Scientist: How does an antibody grip a helical surface where phenylalanines and leucine lie among charged side chains? It has to cover the greasy groups without stranding the polar ones. Our target is a DUF721 domain-containing protein from Porphyromonas.

Target sequence: MKRYTSERVDALLNKMDDELPVLKAIKRQKALEEAWTKIPDKTLRQLEIKATINSDGVLILMCTSAVALDYVKRQRRFIEKFLFDFMLEWELSQIRMTLE

Starting antibody Fv: VH: EVQLVESGGGLVQPGGSLRLSCAASGFKFRNNFMNWVRQAPGKGLEWVGQILYKARGYTTHYAESVKGRFTISRDDSKNSLYLQMNSLKTEDTAVYYCARLLNFPAYETYWGQGTTVTVSS VL: DIVMTQTPLSLSVTPGQPASISCKSSQSLLLSGGVNLLNWVLQKPGQSPQRLIYEASKRDSGVPDRFSGSGSGTDFTLKISRVEAEDVGVYYCMQGYDGYTFGQGTKLEIK

This is the structural model for those sequences.
Amino acid sequence: MKRYTSERVDALLNKMDDELPVLKAIKRQKALEEAWTKIPDKTLRQLEIKATINSDGVLILMCTSAVALDYVKRQRRFIEKFLFDFMLEWELSQIRMTLE
Amino acid sequence: EVQLVESGGGLVQPGGSLRLSCAASGFKFRNNFMNWVRQAPGKGLEWVGQILYKARGYTTHYAESVKGRFTISRDDSKNSLYLQMNSLKTEDTAVYYCARLLNFPAYETYWGQGTTVTVSS
Amino acid sequence: DIVMTQTPLSLSVTPGQPASISCKSSQSLLLSGGVNLLNWVLQKPGQSPQRLIYEASKRDSGVPDRFSGSGSGTDFTLKISRVEAEDVGVYYCMQGYDGYTFGQGTKLEIK
């Protein structure tokens, strides 16, 4: 299904990103948002979480409550496995989970 | 088109060393985790290990059967993956594949054609 | 290393008949989010391995619906509802929870 064609497009985008760092950051954020909608865990998809990726590739998940933070921390291994696959070509380095 | 081409296989005596290479093309190699998998004659597939990308510190992981003897490295400027095999044993005899393996269907998995290593006295 | 044990190691099946392959892991492959990191892979004669099933039960793209996976935790099953000649090959379960580990393989033949 459709996922196989993204490899060739990603190769071309990588060349373009080397010339426009700001564009790369914007595309990486959009890729994160799209990946989040595909998380199998319905509770994670429904949580009010702000997510951003800094220039070092650190994904920062900012939760609005201690209960949400606890749930997200319990899901760390799953979130890492999922996002490192779905964001494979976007250079994630680590994931931090914090309160807003 | 994605291609993974292994090379460097051959005949070597027990206790010897050998270095395998895998040339990658057709995808963004530098951002991918890469794996070595082997298949002994008449046997099943055995994962050898993996190397992560630069942002993950090029961290490596190994199967217990090869830990301490094998070293995975990569050169992103050459789109190349390497396997340094030391202290080889007859049980290391196999076809060695480089591969991109995934848990989720975000992207395709890819396998090379393999290179044959024979460890025999 | 997580040990993956497949049974049977060999199957000989009349075309059109069902086949079932069992896979047991030495530890749970279930993530806290309810996802099992278990794949089924087929290596056809002379070909590279191809993924059939991911997350224990989901078919990969282009895989016929006669293939189905089930199970959770440590016990998993691959079923083929109607075996066809093109299904010949060696089937592996593969865990992705901690590194990767393949089962021994199940050789499927047509009798």

Colleague: Every structure and binding verdict here comes from prediction, not measurement. HC and LC mark the antibody's heavy and light chains, each numbered sequentially.

Scientist: HC Asn103 hydrogen-bonds through its backbone to target Asp85. Is HC asparagine 103 to tyrosine an improvement or a regression?

Colleague: Neither; predicted binding is on par, so the baseline stays. Tyrosine keeps the bond, which probably needs no particular side chain.

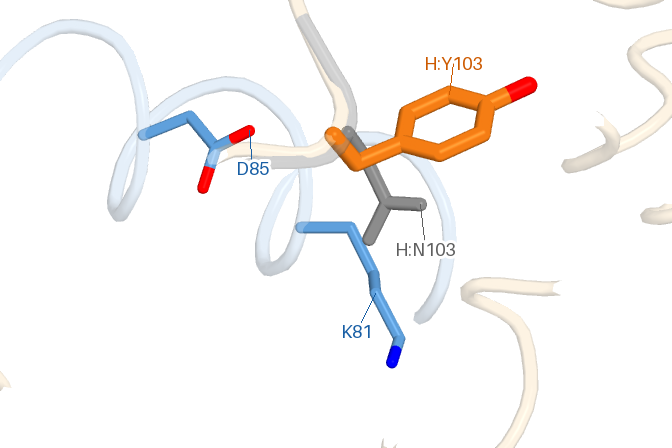
HC asparagine 103 to tyrosine, with the old side chain gray, the new one orange, and target Lys81 and Asp85 blue. The close-ups each come from a single predicted structure, whose polar contacts are dashed; only those that persist from model to model count as bonds in the text.

Scientist: HC Arg30 forms a salt bridge with target Glu91. Weaker or stronger with HC arginine 30 to lysine?

Colleague: Neither, as modelled, and arginine stays. Lysine preserves the bridge, suggesting that either positive group serves.

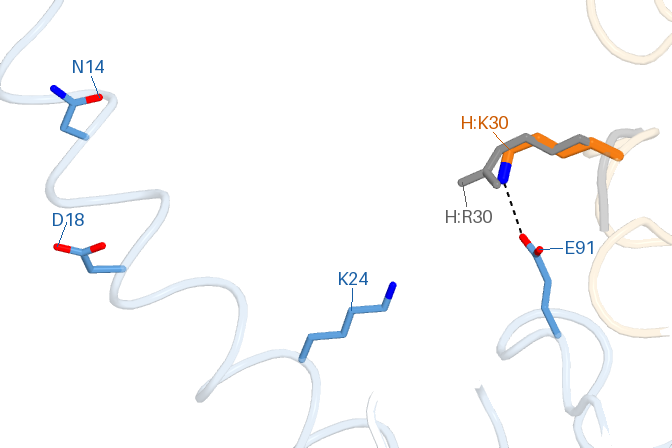
HC arginine 30 to lysine, with target Asn14, Asp18, Lys24 and Glu91.

Scientist: Take HC lysine 28 to histidine, HC arginine 56 to phenylalanine, HC phenylalanine 104 to tyrosine and LC serine 61 to tyrosine. The lysine grazes target Glu89, the arginine contacts target Phe84 and Ser93, and the serine has no steady partner. The phenylalanine nestles among target Phe78, Lys81, Phe82, Asp85 and Phe86. True or false: affinity rises?

Colleague: False; predicted affinity falls sharply, and the mutant is dropped. No reliable bound arrangement emerges. An added hydroxyl might suit that aromatic patch poorly, but no mutation is isolated.

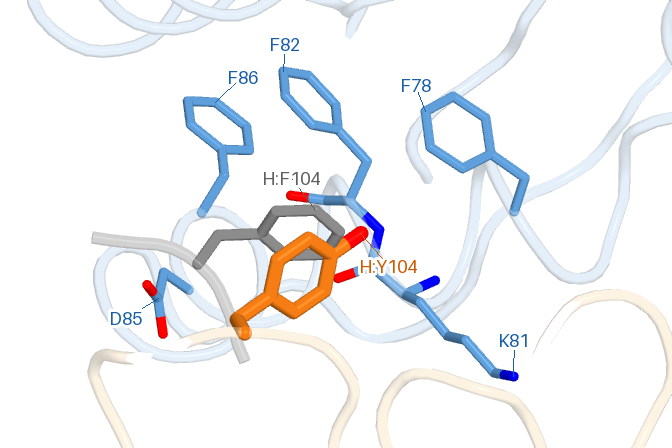
HC phenylalanine 104 to tyrosine, with target Phe78, Lys81, Phe82, Asp85 and Phe86.

Scientist: Consider HC tyrosine 53 to aspartate, LC serine 32 to tyrosine, LC glycine 33 to phenylalanine and LC tyrosine 54 to histidine. HC Tyr53 contacts target Glu91 and Leu92. The serine bonds to target Arg74 and Gln75, the glycine to Gln75, and LC Tyr54 lacks steady contact. Before I order this, does it hurt binding?

Colleague: Yes, predicted binding suffers, so none is kept. The new tyrosine reaches target Asp41, Tyr71 and Gln75, while phenylalanine and histidine find no steady partner. Aspartate loses the ring's packing and hydrogen bond and may repel target Glu91, though the blame could be shared.

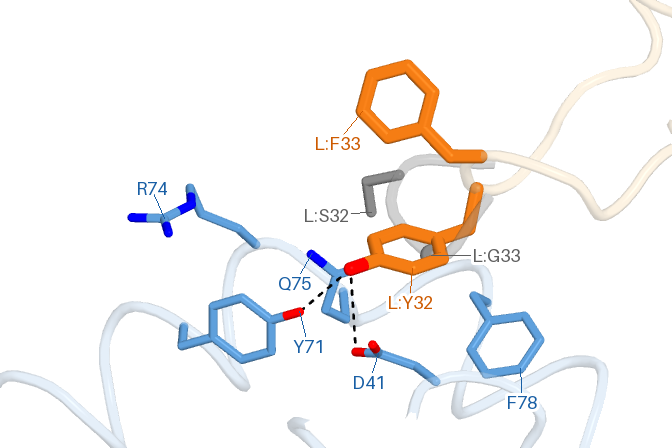
LC serine 32 to tyrosine and glycine 33 to phenylalanine, with target Asp41, Tyr71 and Gln75.

Scientist: HC Asn31 touches target Glu89 and Glu91, bonding to the former's backbone. Is HC asparagine 31 to serine an improvement or a regression?

Colleague: A predicted improvement, and the new baseline. Serine touches both glutamates without that bond. Among other gains and losses, HC Lys28 forms a salt bridge with target Glu91, so the smaller residue perhaps lets the loop settle differently.

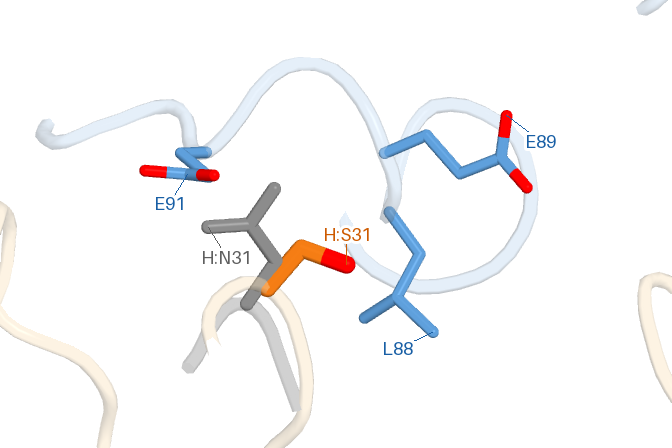
HC asparagine 31 to serine, with target Leu88, Glu89 and Glu91.

Scientist: Back to HC Asn103 and its backbone bond to target Asp85. Weaker or stronger with HC asparagine 103 to arginine?

Colleague: Neither, by prediction, so asparagine stays. The bond persists, and arginine lies against target Lys81, where repulsion may offset the added packing. The HC Lys28 bridge disappears, suggesting it is dispensable.

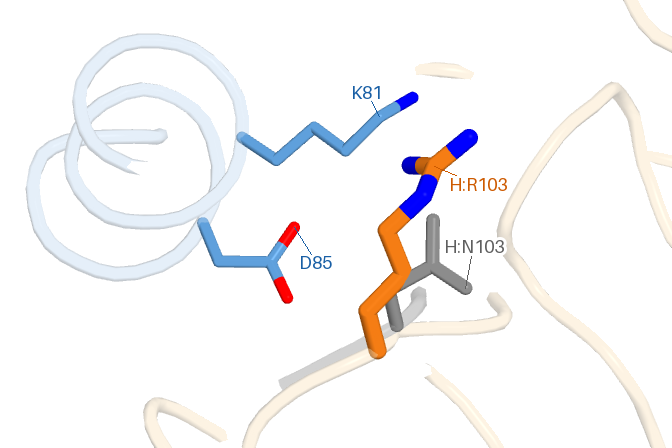
HC asparagine 103 to arginine, with target Lys81 and Asp85.

Scientist: HC Arg56 rests on target Phe84 and Ser93. True or false: HC arginine 56 to glutamate boosts affinity?

Colleague: False; computed affinity goes down, and arginine stays. Glutamate touches the same residues, so those contacts don't explain it. Negative charge may be unwelcome near the target's acidic groups.

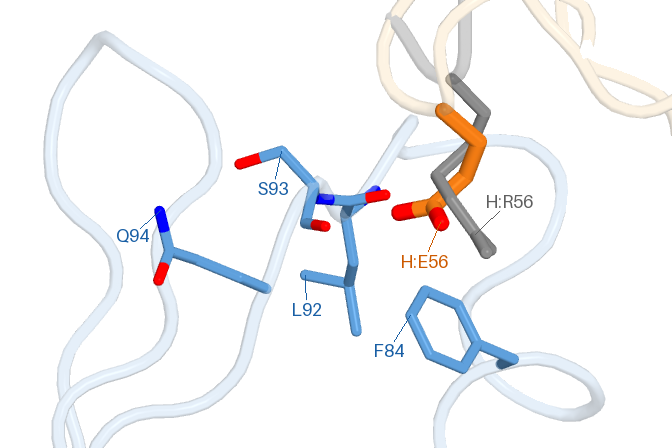
HC arginine 56 to glutamate, with target Phe84, Leu92, Ser93 and Gln94.

Scientist: HC Tyr107 leans on target Leu88 and Glu89. Does HC tyrosine 107 to asparagine hurt binding?

Colleague: Yes, modelled binding suffers, and the baseline holds. Asparagine makes no lasting contact, probably because it is too short.

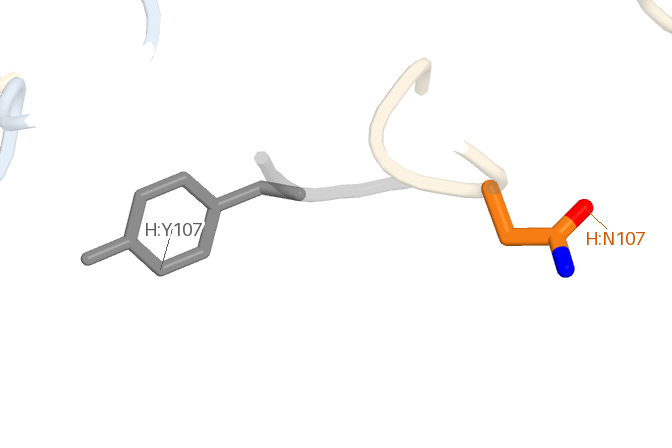
HC tyrosine 107 to asparagine, with the old binder laid onto the new pose and no target residue near enough to draw.

Scientist: LC Tyr97 bonds through its backbone to target Arg77 and Lys81, and its side chain also engages that arginine. Is LC tyrosine 97 to glutamine an improvement or a regression?

Colleague: Neither; it is predicted to perform on par, and tyrosine stays. Only the backbone bond to target Lys81 survives, so the ring seems to add little.

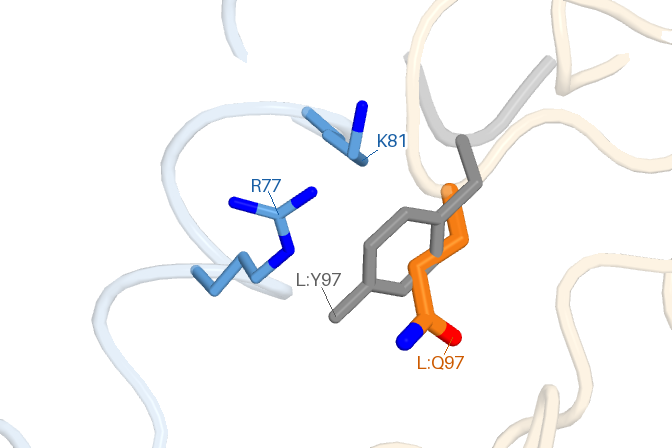
LC tyrosine 97 to glutamine, with target Arg77 and Lys81.

Scientist: Now combine, all in HC, tyrosine 53 to asparagine, arginine 56 to tryptophan, proline 105 to isoleucine and tyrosine 107 to glutamine. On the target, the originals respectively touch Glu91 and Leu92; Phe84 and Ser93; Phe86, faintly; and Leu88 and Glu89. Weaker or stronger?

Colleague: Far weaker in the prediction, so all are discarded. There is no trustworthy pose to read contacts from. Disturbing several supports at once may be the cause.

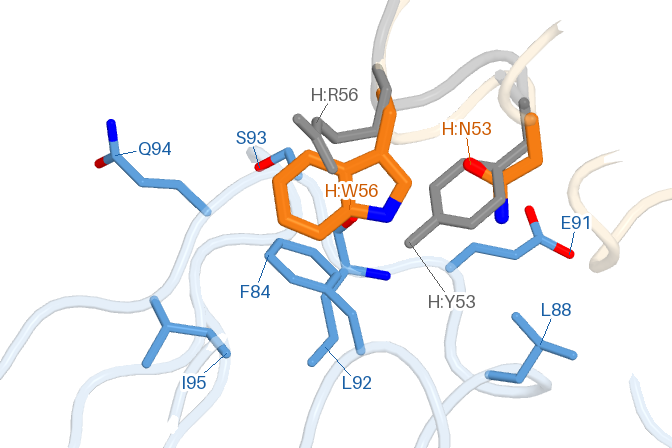
HC arginine 56 to tryptophan and tyrosine 53 to asparagine, laid onto the earlier design's pose, with target Phe84, Glu91, Leu92 and Ser93.

Scientist: LC Gly33 now only brushes target Gln75. True or false: LC glycine 33 to isoleucine boosts affinity?

Colleague: True, predicted affinity goes up, and this becomes the baseline. Isoleucine fits against target Asp41, Gln75 and Phe78, while LC Ser32 regains a bond to Gln75. It probably fills space that glycine leaves empty. The earlier phenylalanine, with its neighbour also mutated, finds no such fit.

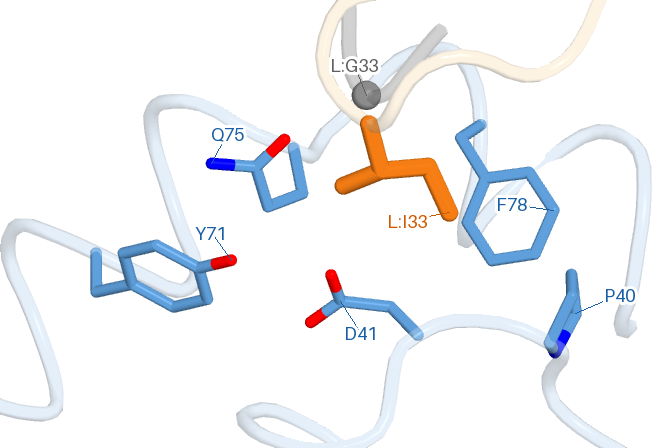
LC glycine 33 to isoleucine, with target Asp41, Gln75 and Phe78.

Scientist: Take, in HC, asparagine 32 to serine, phenylalanine 33 to tyrosine, alanine 106 to proline and tyrosine 107 to glutamine. On the target, the asparagine touches Leu88, the phenylalanine grazes Phe84 and Leu88, the alanine meets Asp85 and Phe86, and the tyrosine covers Leu88 and Glu89. Does this combination hurt binding?

Colleague: No, it is predicted to help, and all four join the baseline. HC Tyr33 bonds to target Asp85 and the Phe84 backbone, and HC Gln107 to the target Phe86 backbone; both touch target Leu88. Proline rests on Phe86, while serine hardly reaches Leu88. The new hydrogen bonds plausibly help, with glutamine reaching where asparagine cannot, but no single mutation can claim the gain.

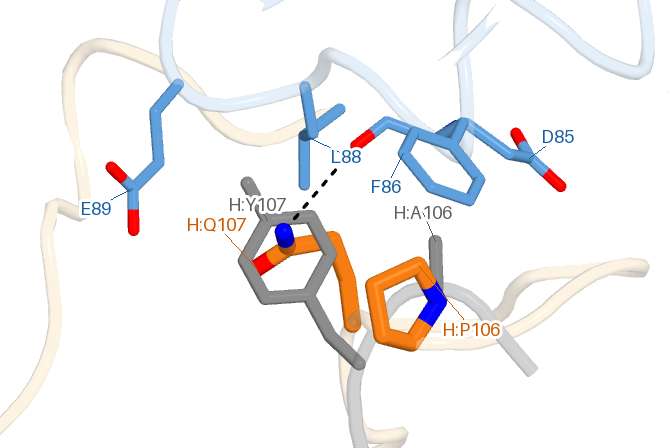
HC tyrosine 107 to glutamine and alanine 106 to proline, with target Asp85, Phe86, Leu88 and Glu89.

Scientist: LC Ser32 hydrogen-bonds to target Gln75. Is LC serine 32 to leucine an improvement or a regression?

Colleague: Neither, as computed, so serine stays. Leucine merely skims target Arg74 and Gln75, but LC Ile33 gains contact with target Leu44 and a backbone bond to Gln75, perhaps compensating.

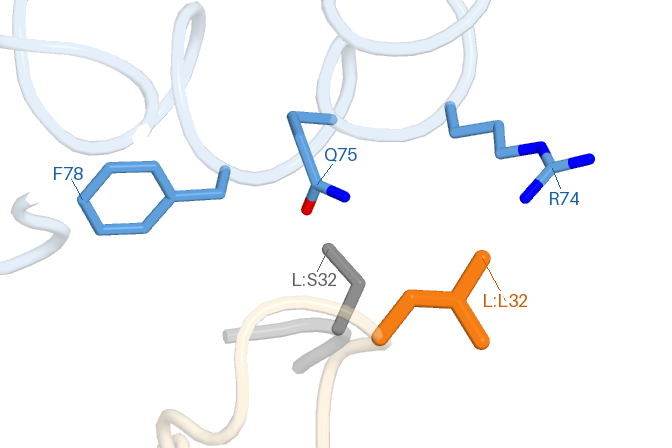
LC serine 32 to leucine, with target Arg74, Gln75 and Phe78.

Scientist: HC Leu102 sits against target Asp85 and Leu88. Weaker or stronger with HC leucine 102 to tyrosine?

Colleague: Weaker, by prediction, and leucine stays. Tyrosine keeps both contacts, but HC Tyr33 loses its bond to target Phe84. Although other bonds form, the larger ring may unsettle its neighbours.

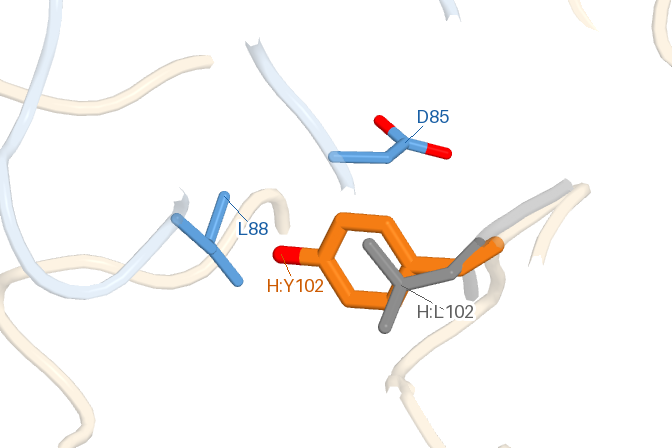
HC leucine 102 to tyrosine, with target Asp85 and Leu88.

Scientist: LC Leu37 touches target Lys81. True or false: LC leucine 37 to methionine boosts affinity?

Colleague: False; expected affinity stays level, and the baseline stands. Methionine keeps the contact, presumably covering the lysine's hydrocarbon stem equally well.

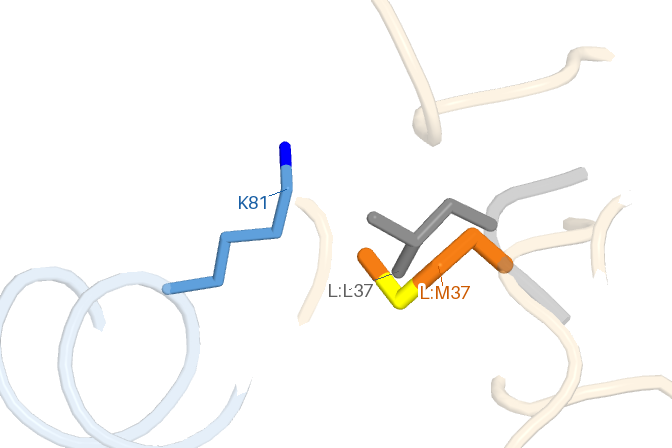
LC leucine 37 to methionine, with target Lys81.

Scientist: Consider HC serine 31 to threonine, HC asparagine 103 to valine, LC glycine 96 to leucine and LC tyrosine 97 to leucine. The serine touches target Glu89 and bonds to Glu91. The others make backbone bonds to the target: asparagine to Asp85, glycine to Lys81, and tyrosine to Arg77 and Lys81. Before I order it, does this mutant hurt binding?

Colleague: Yes, predicted binding suffers badly, so it is dropped. Threonine loses the Glu91 bond and LC Leu97 both backbone bonds, while valine and LC Leu96 keep theirs. Added bulk may distort the loops, but the individual effects are unresolved.

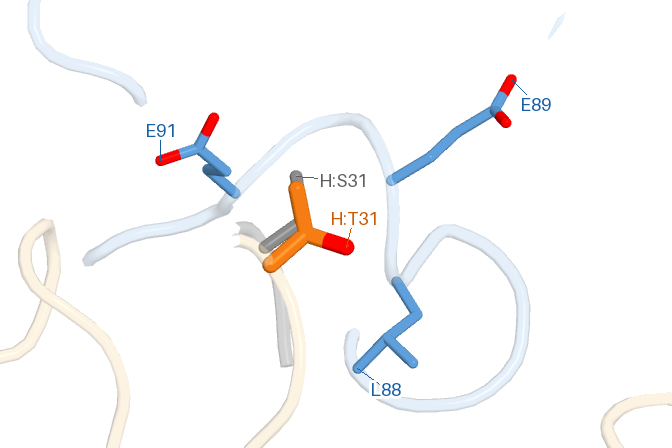
HC serine 31 to threonine, with target Leu88, Glu89 and Glu91.

Scientist: Which design comes out best?

Colleague: The one carrying HC Ser31, Ser32, Tyr33, Pro106 and Gln107 with LC Ile33. It is predicted to bind far better than the start.

Its sequence: VH: EVQLVESGGGLVQPGGSLRLSCAASGFKFRSSYMNWVRQAPGKGLEWVGQILYKARGYTTHYAESVKGRFTISRDDSKNSLYLQMNSLKTEDTAVYYCARLLNFPPQETYWGQGTTVTVSS VL: DIVMTQTPLSLSVTPGQPASISCKSSQSLLLSIGVNLLNWVLQKPGQSPQRLIYEASKRDSGVPDRFSGSGSGTDFTLKISRVEAEDVGVYYCMQGYDGYTFGQGTKLEIK

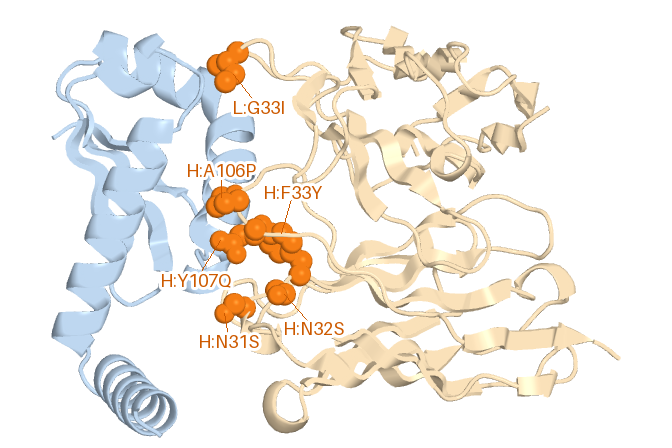
The whole final complex, with the target pale blue, the binder pale orange, and side chains that differ from the start as orange spheres.

Scientist: So what does this target want from a binder?

Colleague: The predictions favor a nonpolar centre, with HC Phe104 against target Phe78 and Phe82 and HC Leu102 against target Leu88, extended by an aliphatic side chain at LC 33. Around it, they favor hydrogen bonds to target Phe84, Asp85 and Phe86 from HC Tyr33 and Gln107, although those mutations are supported only as part of a group. Near target Glu91, they favor a positive charge at HC 30, a small serine at HC 31 and, less certainly, tyrosine at HC 53.

HC 103 and LC 97 bond through their backbones and tolerate the single substitutions tried. The changes to avoid, by prediction, are an acid at HC 56, a bulky ring at HC 102 and a side chain too short to reach from HC 107. Combinations that disturb HC Tyr53, HC Phe104 or LC Gly96 also call for caution.